# An antibody Fv against an FeS cluster biogenesis domain-containing protein

The target, an FeS cluster biogenesis domain-containing protein from an Archaeoglobales archaeon (residues unprefixed): MLISEKAVEYLRENSIKEIRLSLFFDCSIKIKIELRKETSGQGIDFGGINVIADEDTLLFLEGLVIDVDLSNGGLIFRPE

The starting Fv (heavy chain H:, light chain L:, each numbered sequentially): VH: EVQLQESGPSLVKPSQTLSLTCSVTGDSVADDQWSWIRKFPGNKLEYMGYIWDDGRTTYHPSLKSRISITRDTSKNQYYLQLNSVTTEDTATYYCARYGGDYWGQGTSVTVSS VL: DIVLTQSPATLSVTPGDSVSLSCRASQSVDELLHWYQQKSHESPRLLIKYADNRMSGIPSRFSGSGSGTDFTLSINSVETEDFGMYFCQQSYRGRTTFGGGTKLEIK

Predicted structure:
Amino acid sequence: MLISEKAVEYLRENSIKEIRLSLFFDCSIKIKIELRKETSGQGIDFGGINVIADEDTLLFLEGLVIDVDLSNGGLIFRPE
Amino acid sequence: EVQLQESGPSLVKPSQTLSLTCSVTGDSVADDQWSWIRKFPGNKLEYMGYIWDDGRTTYHPSLKSRISITRDTSKNQYYLQLNSVTTEDTATYYCARYGGDYWGQGTSVTVSS
Amino acid sequence: DIVLTQSPATLSVTPGDSVSLSCRASQSVDELLHWYQQKSHESPRLLIKYADNRMSGIPSRFSGSGSGTDFTLSINSVETEDFGMYFCQQSYRGRTTFGGGTKLEIK
Repeated sequence: MLISEKAVEYLRENSIKEIRLSLFFDCSIKIKIELRKETSGQGIDFGGINVIADEDTLLFLEGLVIDVDLSNGGLIFRPE
Repeated sequence: EVQLQESGPSLVKPSQTLSLTCSVTGDSVADDQWSWIRKFPGNKLEYMGYIWDDGRTTYHPSLKSRISITRDTSKNQYYLQLNSVTTEDTATYYCARYGGDYWGQGTSVTVSS
Repeated sequence: DIVLTQSPATLSVTPGDSVSLSCRASQSVDELLHWYQQKSHESPRLLIKYADNRMSGIPSRFSGSGSGTDFTLSINSVETEDFGMYFCQQSYRGRTTFGGGTKLEIK
């Protein structure tokens, strides 16, 4: 899983230190994104942003990039 | 609504330290990143540096030896110090929120003996 | 340092004309290129963020495009209030710099 430089800068501008990613079911498998202004320090570093996700979530997100689309309210997932 | 206001001297002598204050309302200085930018005669903009929400700073390399950006979160203010000024530091100084969406109105500073 | 080169330095037009302003980066800044307008005696005003995202309250005649090193600000049907200075700014990896500006003036 990758984070675009645009997404890193967007998160930096909003003082976000950590992203938590998890899967949940609501008619289909969906991704829950939690943004935190404090970091636990126990994740993967991307440009100063700590990313926390379990192995199943990372596998589900394989081949996707976290990016930003301001017209749709912020963070999105797109194929590499 | 976020508002920023610069304050400080309009005249500083060469070799002295330029000190400016940015007063912020509508947002907490502790929660965002805050910048100093200046505009020289001739309409050239220079991004001087910024202070992070955790207190770390990033400075323009040409200024790194003489610039200091600090903050006082209890007063909701942040500050610029520029040491050893010369006439080439004559400019309009702006404070702004890092992303560029809110700016102060600017304060004109002349460095002259 | 990433150098941003804006061209032309001055662009003289009649209201109603459509124009394009160029910003070229000395190395890739991905999409981290932003556009500002500054009128006389005013502070800069952010128009476009991340190359093509128009800020709230900015008229739809303004649009941005580009990625990497070549970026364009387009103004369709210039209005009299559009005259002034235009600056690009990059924020790639937090090392922010400004371009030299393009002056948009009445012909």

All structures, and every judgment that binding rises, falls or holds, come from computation rather than measurement.

## H:G99D/L:E31N/L:Y92F

Predicted binding under H:G99D/L:E31N/L:Y92F is severely impaired relative to the starting design, the first reference. The candidate has no reliable pose. In the reference, H:G99 in CDR-H3 grazes E13, L:E31 in CDR-L1 forms a salt bridge with K6, and L:Y92 in CDR-L3 lies against E5. Placing an acid beside E13 while removing the one paired with K6 may be costly, but the effects cannot be separated.

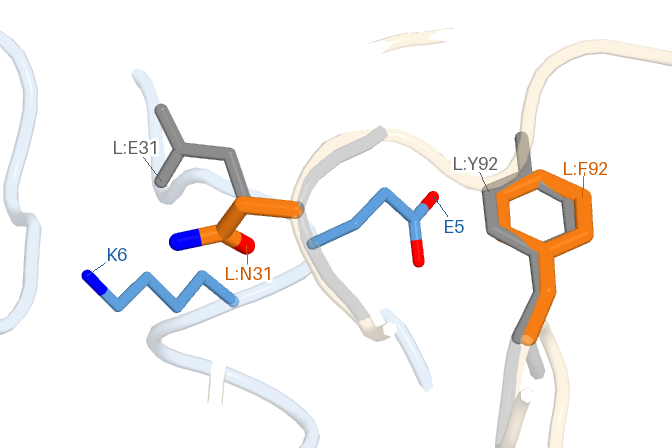
L:Y92F and L:E31N overlaid on the reference pose near E5 and K6, with old side chains gray, new ones orange and target residues blue. Dashes in these pictures mark polar contacts in a single prediction; the text counts only contacts that most of the models share.

## H:Y98G

Variant H:Y98G shows a large loss in computed affinity. The CDR-H3 tyrosine hydrogen-bonds to E9 and rests against E9 and E13 on the target's helix. Glycine offers neither ring nor hydroxyl and makes the loop more flexible. No dependable pose remains, suggesting that the tyrosine is an anchor.

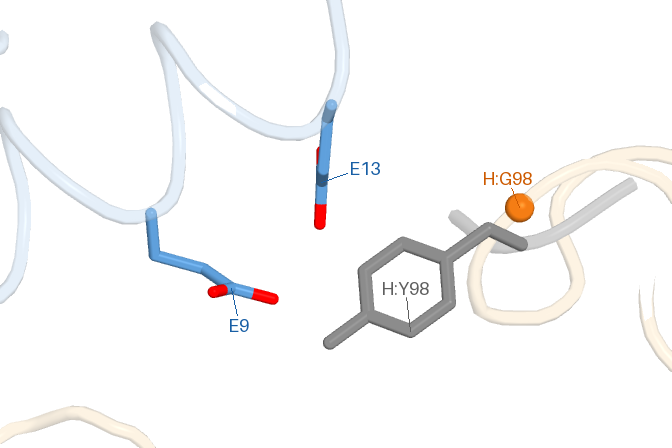
H:Y98G overlaid on the reference pose, with E9 and E13.

## H:D53T

Against the reference, H:D53T is predicted to bind far more weakly. The aspartate in CDR-H2 touches S15 and pairs with K17, whereas the threonine variant cannot be placed with confidence. This loop probably needs a negative charge facing K17, though threonine's branched shape may also matter.

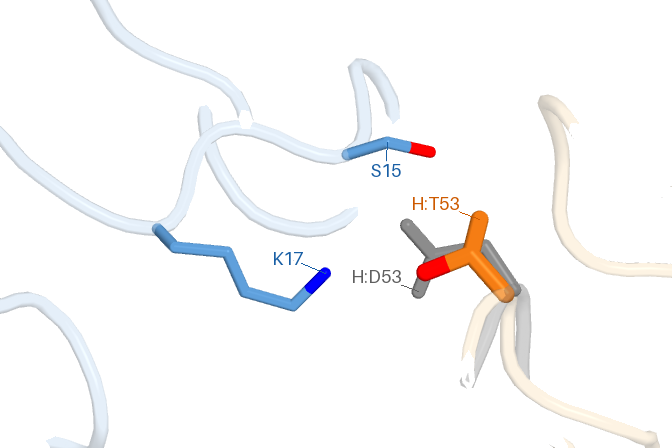
H:D53T overlaid on the reference pose, with S15 and K17.

## H:D53N/L:Y50V/L:R93Y

With H:D53N/L:Y50V/L:R93Y, the modelled complex weakens sharply, and its pose becomes uncertain. The mutations remove the charges that pair H:D53 with K17 and L:R93, in CDR-L3, with E5. Valine also lacks the reach and hydroxyl of L:Y50, which in CDR-L2 lies against K6 and L70 and hydrogen-bonds to E13. Any of these losses could contribute.

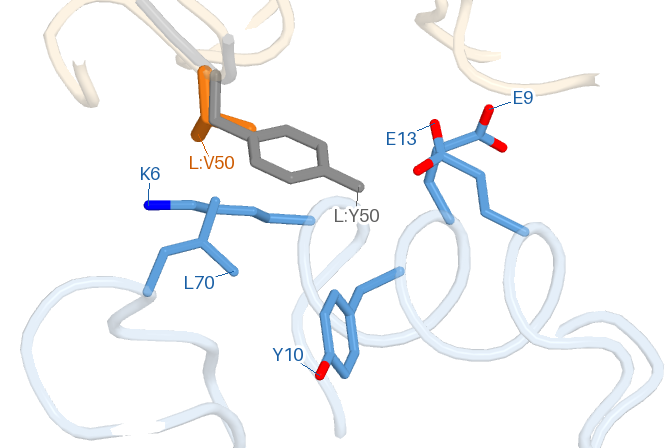
L:Y50V overlaid on the reference pose, with K6, E13 and L70.

## L:N53Y

Predicted binding under L:N53Y is improved. Both the old and new CDR-L2 side chains touch L70 in a target loop, so the partner is unchanged. An aromatic ring plausibly covers the nonpolar leucine better than a small amide does. This candidate becomes the reference.

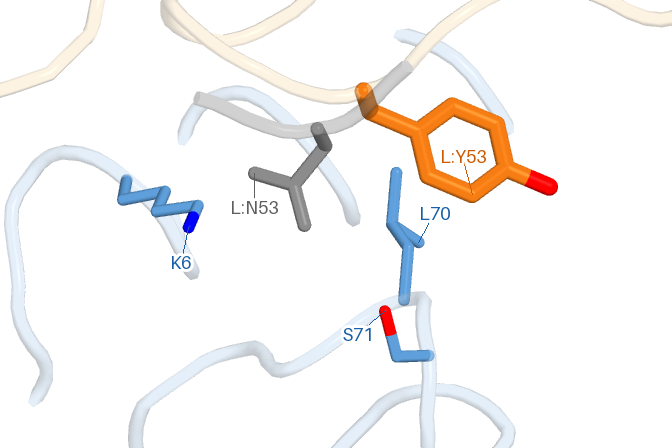
L:N53Y with K6, L70 and S71.

## H:D32Q

Variant H:D32Q shows essentially no change in computed affinity. Aspartate and glutamine at this CDR-H1 position both merely brush E13 and S15, perhaps too lightly for charge to matter. The reference stands.

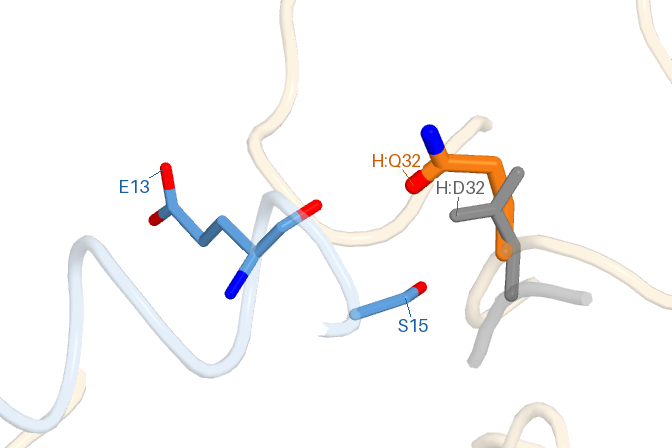
H:D32Q with E13 and S15.

## H:Q33T/L:Y50H/L:Y53V

Against the reference, H:Q33T/L:Y50H/L:Y53V is predicted to be far weaker, with no trustworthy pose. H:Q33 in CDR-H1 only grazes R12, E13 and S15 in the current reference. The likelier cost lies in shrinking both CDR-L2 tyrosines, which cover L70 and link L:Y50 to E13, although no mutation is isolated.

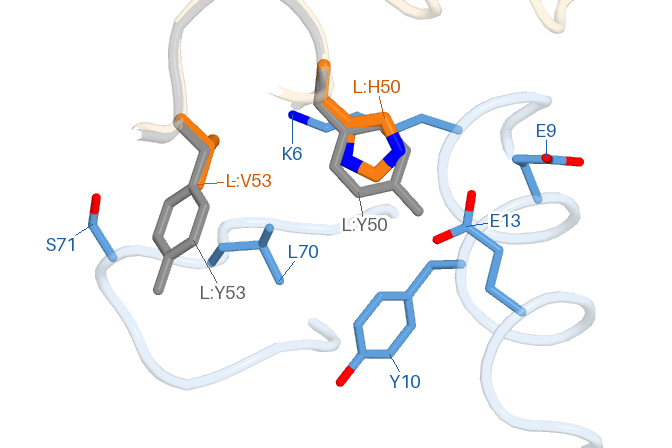
L:Y50H and L:Y53V overlaid on the reference pose, with K6, E13 and L70.

## H:D54A/L:Y50F/L:Y53G

With H:D54A/L:Y50F/L:Y53G, the modelled complex weakens greatly and has no settled pose. Phenylalanine keeps the ring of L:Y50 but cannot hydrogen-bond to E13. Glycine removes the ring of L:Y53 from L70, and alanine deletes a CDR-H2 acid at the fringe of K17. The result therefore cannot show whether the hydroxyl itself is required.

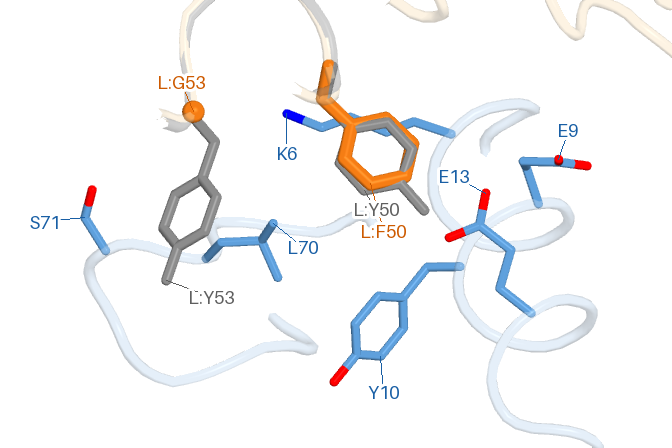
L:Y50F and L:Y53G overlaid on the reference pose, with K6, E13 and L70.

## H:Q33N/H:G99S/L:E31Q

Predicted binding under H:Q33N/H:G99S/L:E31Q is improved. The shorter H:N33 hydrogen-bonds to the backbone of R12, and H:S99 rests against E13, which glycine hardly reached. L:Q31 still lies against K6, with a hydrogen bond replacing the salt bridge, so that charge pair appears dispensable here. Neutral polar groups seem to suit these sites, but the credit belongs to the set. All three mutations enter the reference.

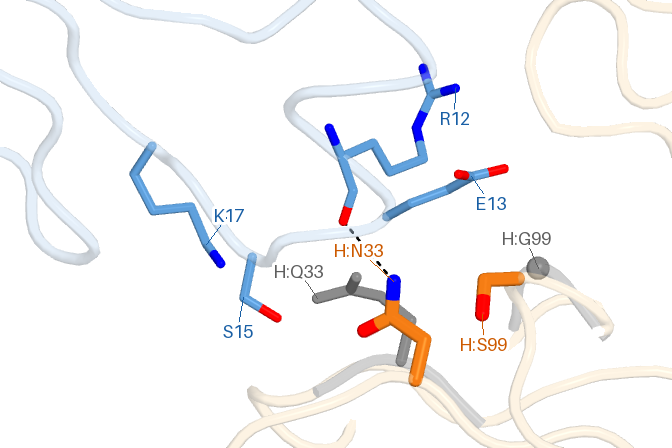
H:Q33N and H:G99S with R12, E13 and S15.

## H:D53Y/L:Y50N/L:Y53I

Variant H:D53Y/L:Y50N/L:Y53I shows a steep loss in computed affinity and yields no credible pose. In the reference, H:D53 hydrogen-bonds to S15 and pairs with K17, and a bulky, neutral tyrosine cannot supply that charge. The CDR-L2 rings, which together contact K6, Y10, L70 and S71, disappear too. Damage on both chains is plausible.

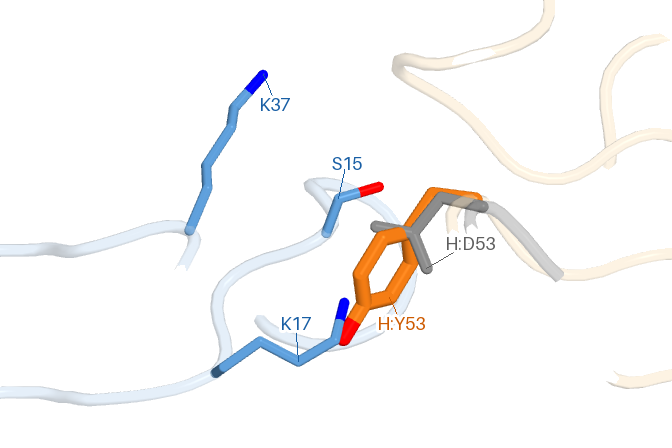
H:D53Y overlaid on the reference pose, with S15, K17 and K37.

## H:Y98H/L:K49R/L:Y53N

Against the reference, H:Y98H/L:K49R/L:Y53N is predicted to be much weaker, and its placement is unreliable. Histidine may be too short to reproduce the hydrogen bond from H:Y98 to E9. Arginine keeps the charge of framework residue L:K49 but could alter its salt bridge with E13. L:Y53N undoes the earlier gain at L70. Their separate contributions are unknown.

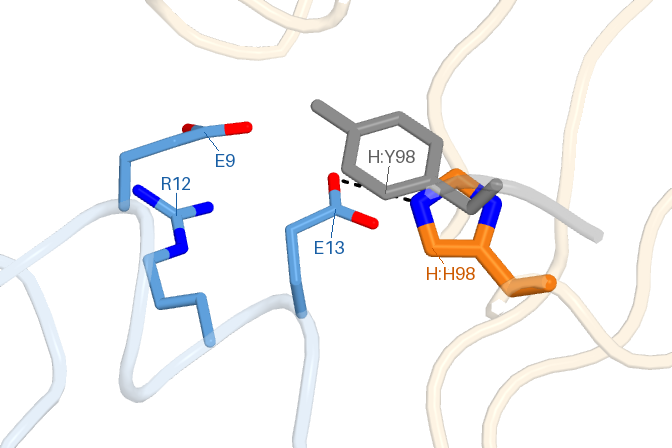
H:Y98H with E9, R12 and E13.

## H:W52E/H:D53S/L:Y92F

With H:W52E/H:D53S/L:Y92F, the modelled complex strengthens. In CDR-H2, H:W52 gives up its contact with R12, and the new H:E52 forms a salt bridge with K17. H:S53 only skims S15 and K17. The acid has in effect moved one position, which may explain why losing H:D53 is tolerated here and was not with H:D53T.

L:F92 lies against E5 as tyrosine did. Elsewhere, the backbone of H:D31 gains a hydrogen bond to K37, H:N33 gains one to S15, and H:D54 settles against K17, while L:Q31 no longer packs against K6. The three mutations are carried forward together, with none individually credited.

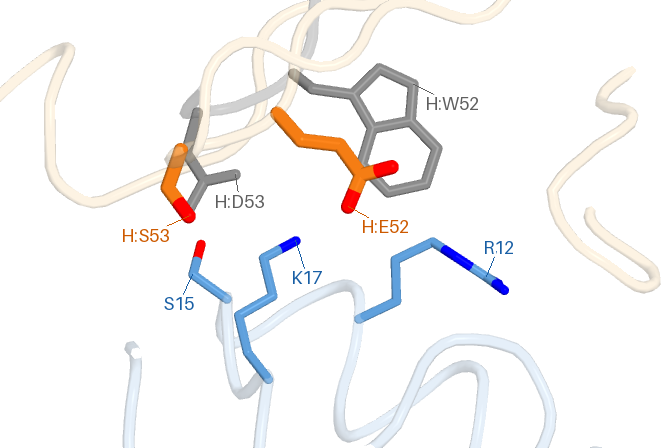
H:W52E and H:D53S with R12, S15 and K17.

## L:D30E

Predicted binding under L:D30E is preserved. Either acid at this CDR-L1 position lies against E5, so the extra methylene changes neither charge nor partner. The reference keeps aspartate.

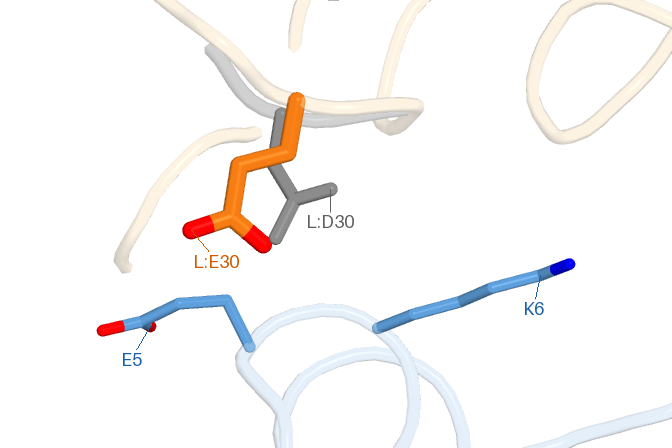
L:D30E with E5 and K6.

## L:D30Y/L:L32Q/L:R93Q

Variant L:D30Y/L:L32Q/L:R93Q shows a large loss in computed affinity. L:Y30 still touches E5, but L:Q93 has no lasting target contact, and the salt bridge with E5 is gone. In CDR-L1, L:L32 had fitted against E5, K6 and E9. Glutamine keeps the E9 contact and hydrogen-bonds to the backbone of E5 but loses K6, while L:S91 stops packing against E9. The new hydrogen bond apparently cannot offset the lost charge pair and nonpolar fit.

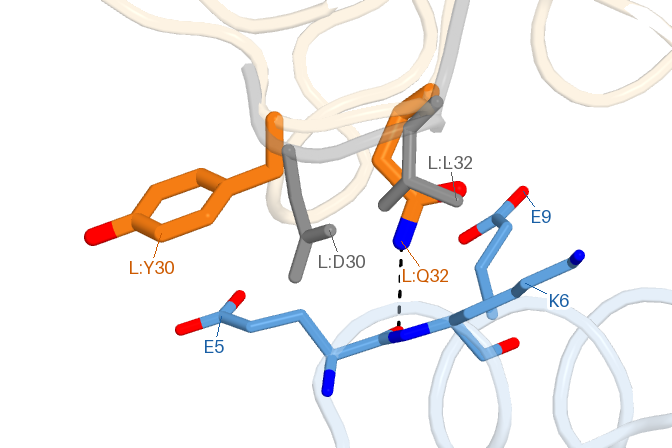
L:L32Q and L:D30Y with E5, K6 and E9.

## H:D32Q in the updated reference

Against the reference, H:D32Q is again predicted to be about equivalent. Although neighboring H:Q33 has since become asparagine, either side chain at position 32 makes only glancing contact with E13 and S15. The mutation is not retained.

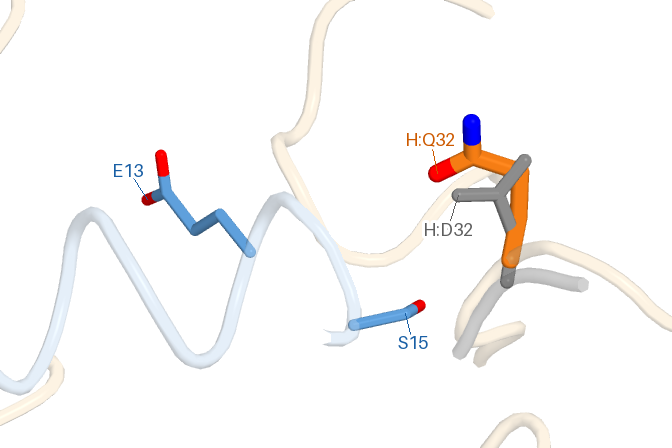
H:D32Q in the updated background, with E13 and S15.

## H:S53Q/L:L32E/L:Y50L

With H:S53Q/L:L32E/L:Y50L, the modelled complex weakens drastically, leaving no convincing pose. L:E32 would bring a negative charge beside E5 and E9, and L:L50 cannot hydrogen-bond to E13. H:Q53 adds bulk where serine scarcely met S15 and K17. Repulsion and lost contacts are reasonable but unseparated explanations.

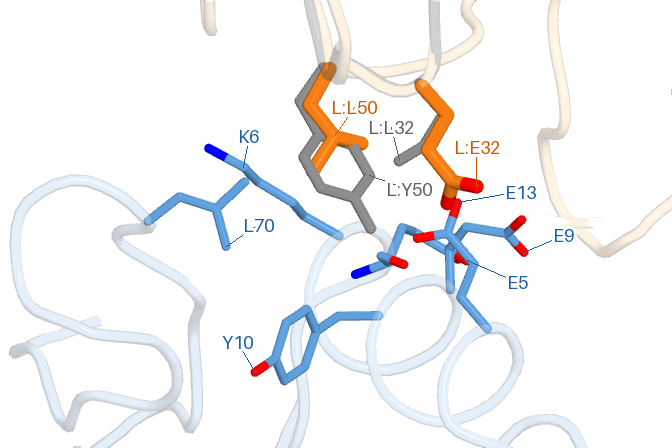
L:Y50L and L:L32E overlaid on the reference pose, with E5, K6, E9, E13 and L70.

## What the target wants from a binder

The best design carries H:Q33N/H:W52E/H:D53S/H:G99S and L:E31Q/L:N53Y/L:Y92F: VH: EVQLQESGPSLVKPSQTLSLTCSVTGDSVADDNWSWIRKFPGNKLEYMGYIESDGRTTYHPSLKSRISITRDTSKNQYYLQLNSVTTEDTATYYCARYSGDYWGQGTSVTVSS VL: DIVLTQSPATLSVTPGDSVSLSCRASQSVDQLLHWYQQKSHESPRLLIKYADYRMSGIPSRFSGSGSGTDFTLSINSVETEDFGMYFCQQSFRGRTTFGGGTKLEIK

It is predicted to bind far better than the starting Fv, with moderate confidence in the modelled interface.

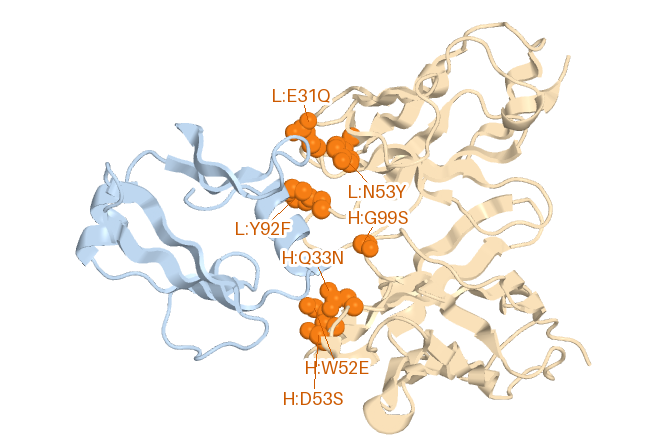
The final complex, with the target pale blue, the binder pale orange and side chains that differ from the start as orange spheres.

Along the acidic helix, the predictions favor hydrogen-bond donors and positive charges: H:Y98 and L:S91 at E9, L:Y50 and L:K49 at E13, and L:R93 at E5. Nonpolar L:L32 fits between them, and an aromatic ring at L:53 covers L70. The single-mutation evidence is clearest for the tyrosines at H:98 and L:53. Every replacement of L:Y50 fares badly, but always alongside other mutations.

Near K17, the predictions favor an acid in CDR-H2, at either H:53 or H:52. In the best design H:E52 and H:D54 both pair with this lysine, although the like-charged H:R56 remains close by. Small neutral polar residues suit H:33 and H:99, and H:32 and L:30 tolerate the modest changes tried.

The predictions disfavor stripping away the interface tyrosines and removing H:D53 without a replacement acid. More tentatively, since the evidence comes from combined mutations, they argue against neutralizing L:R93 or placing new acids at H:99 or L:32, beside the helix's glutamates.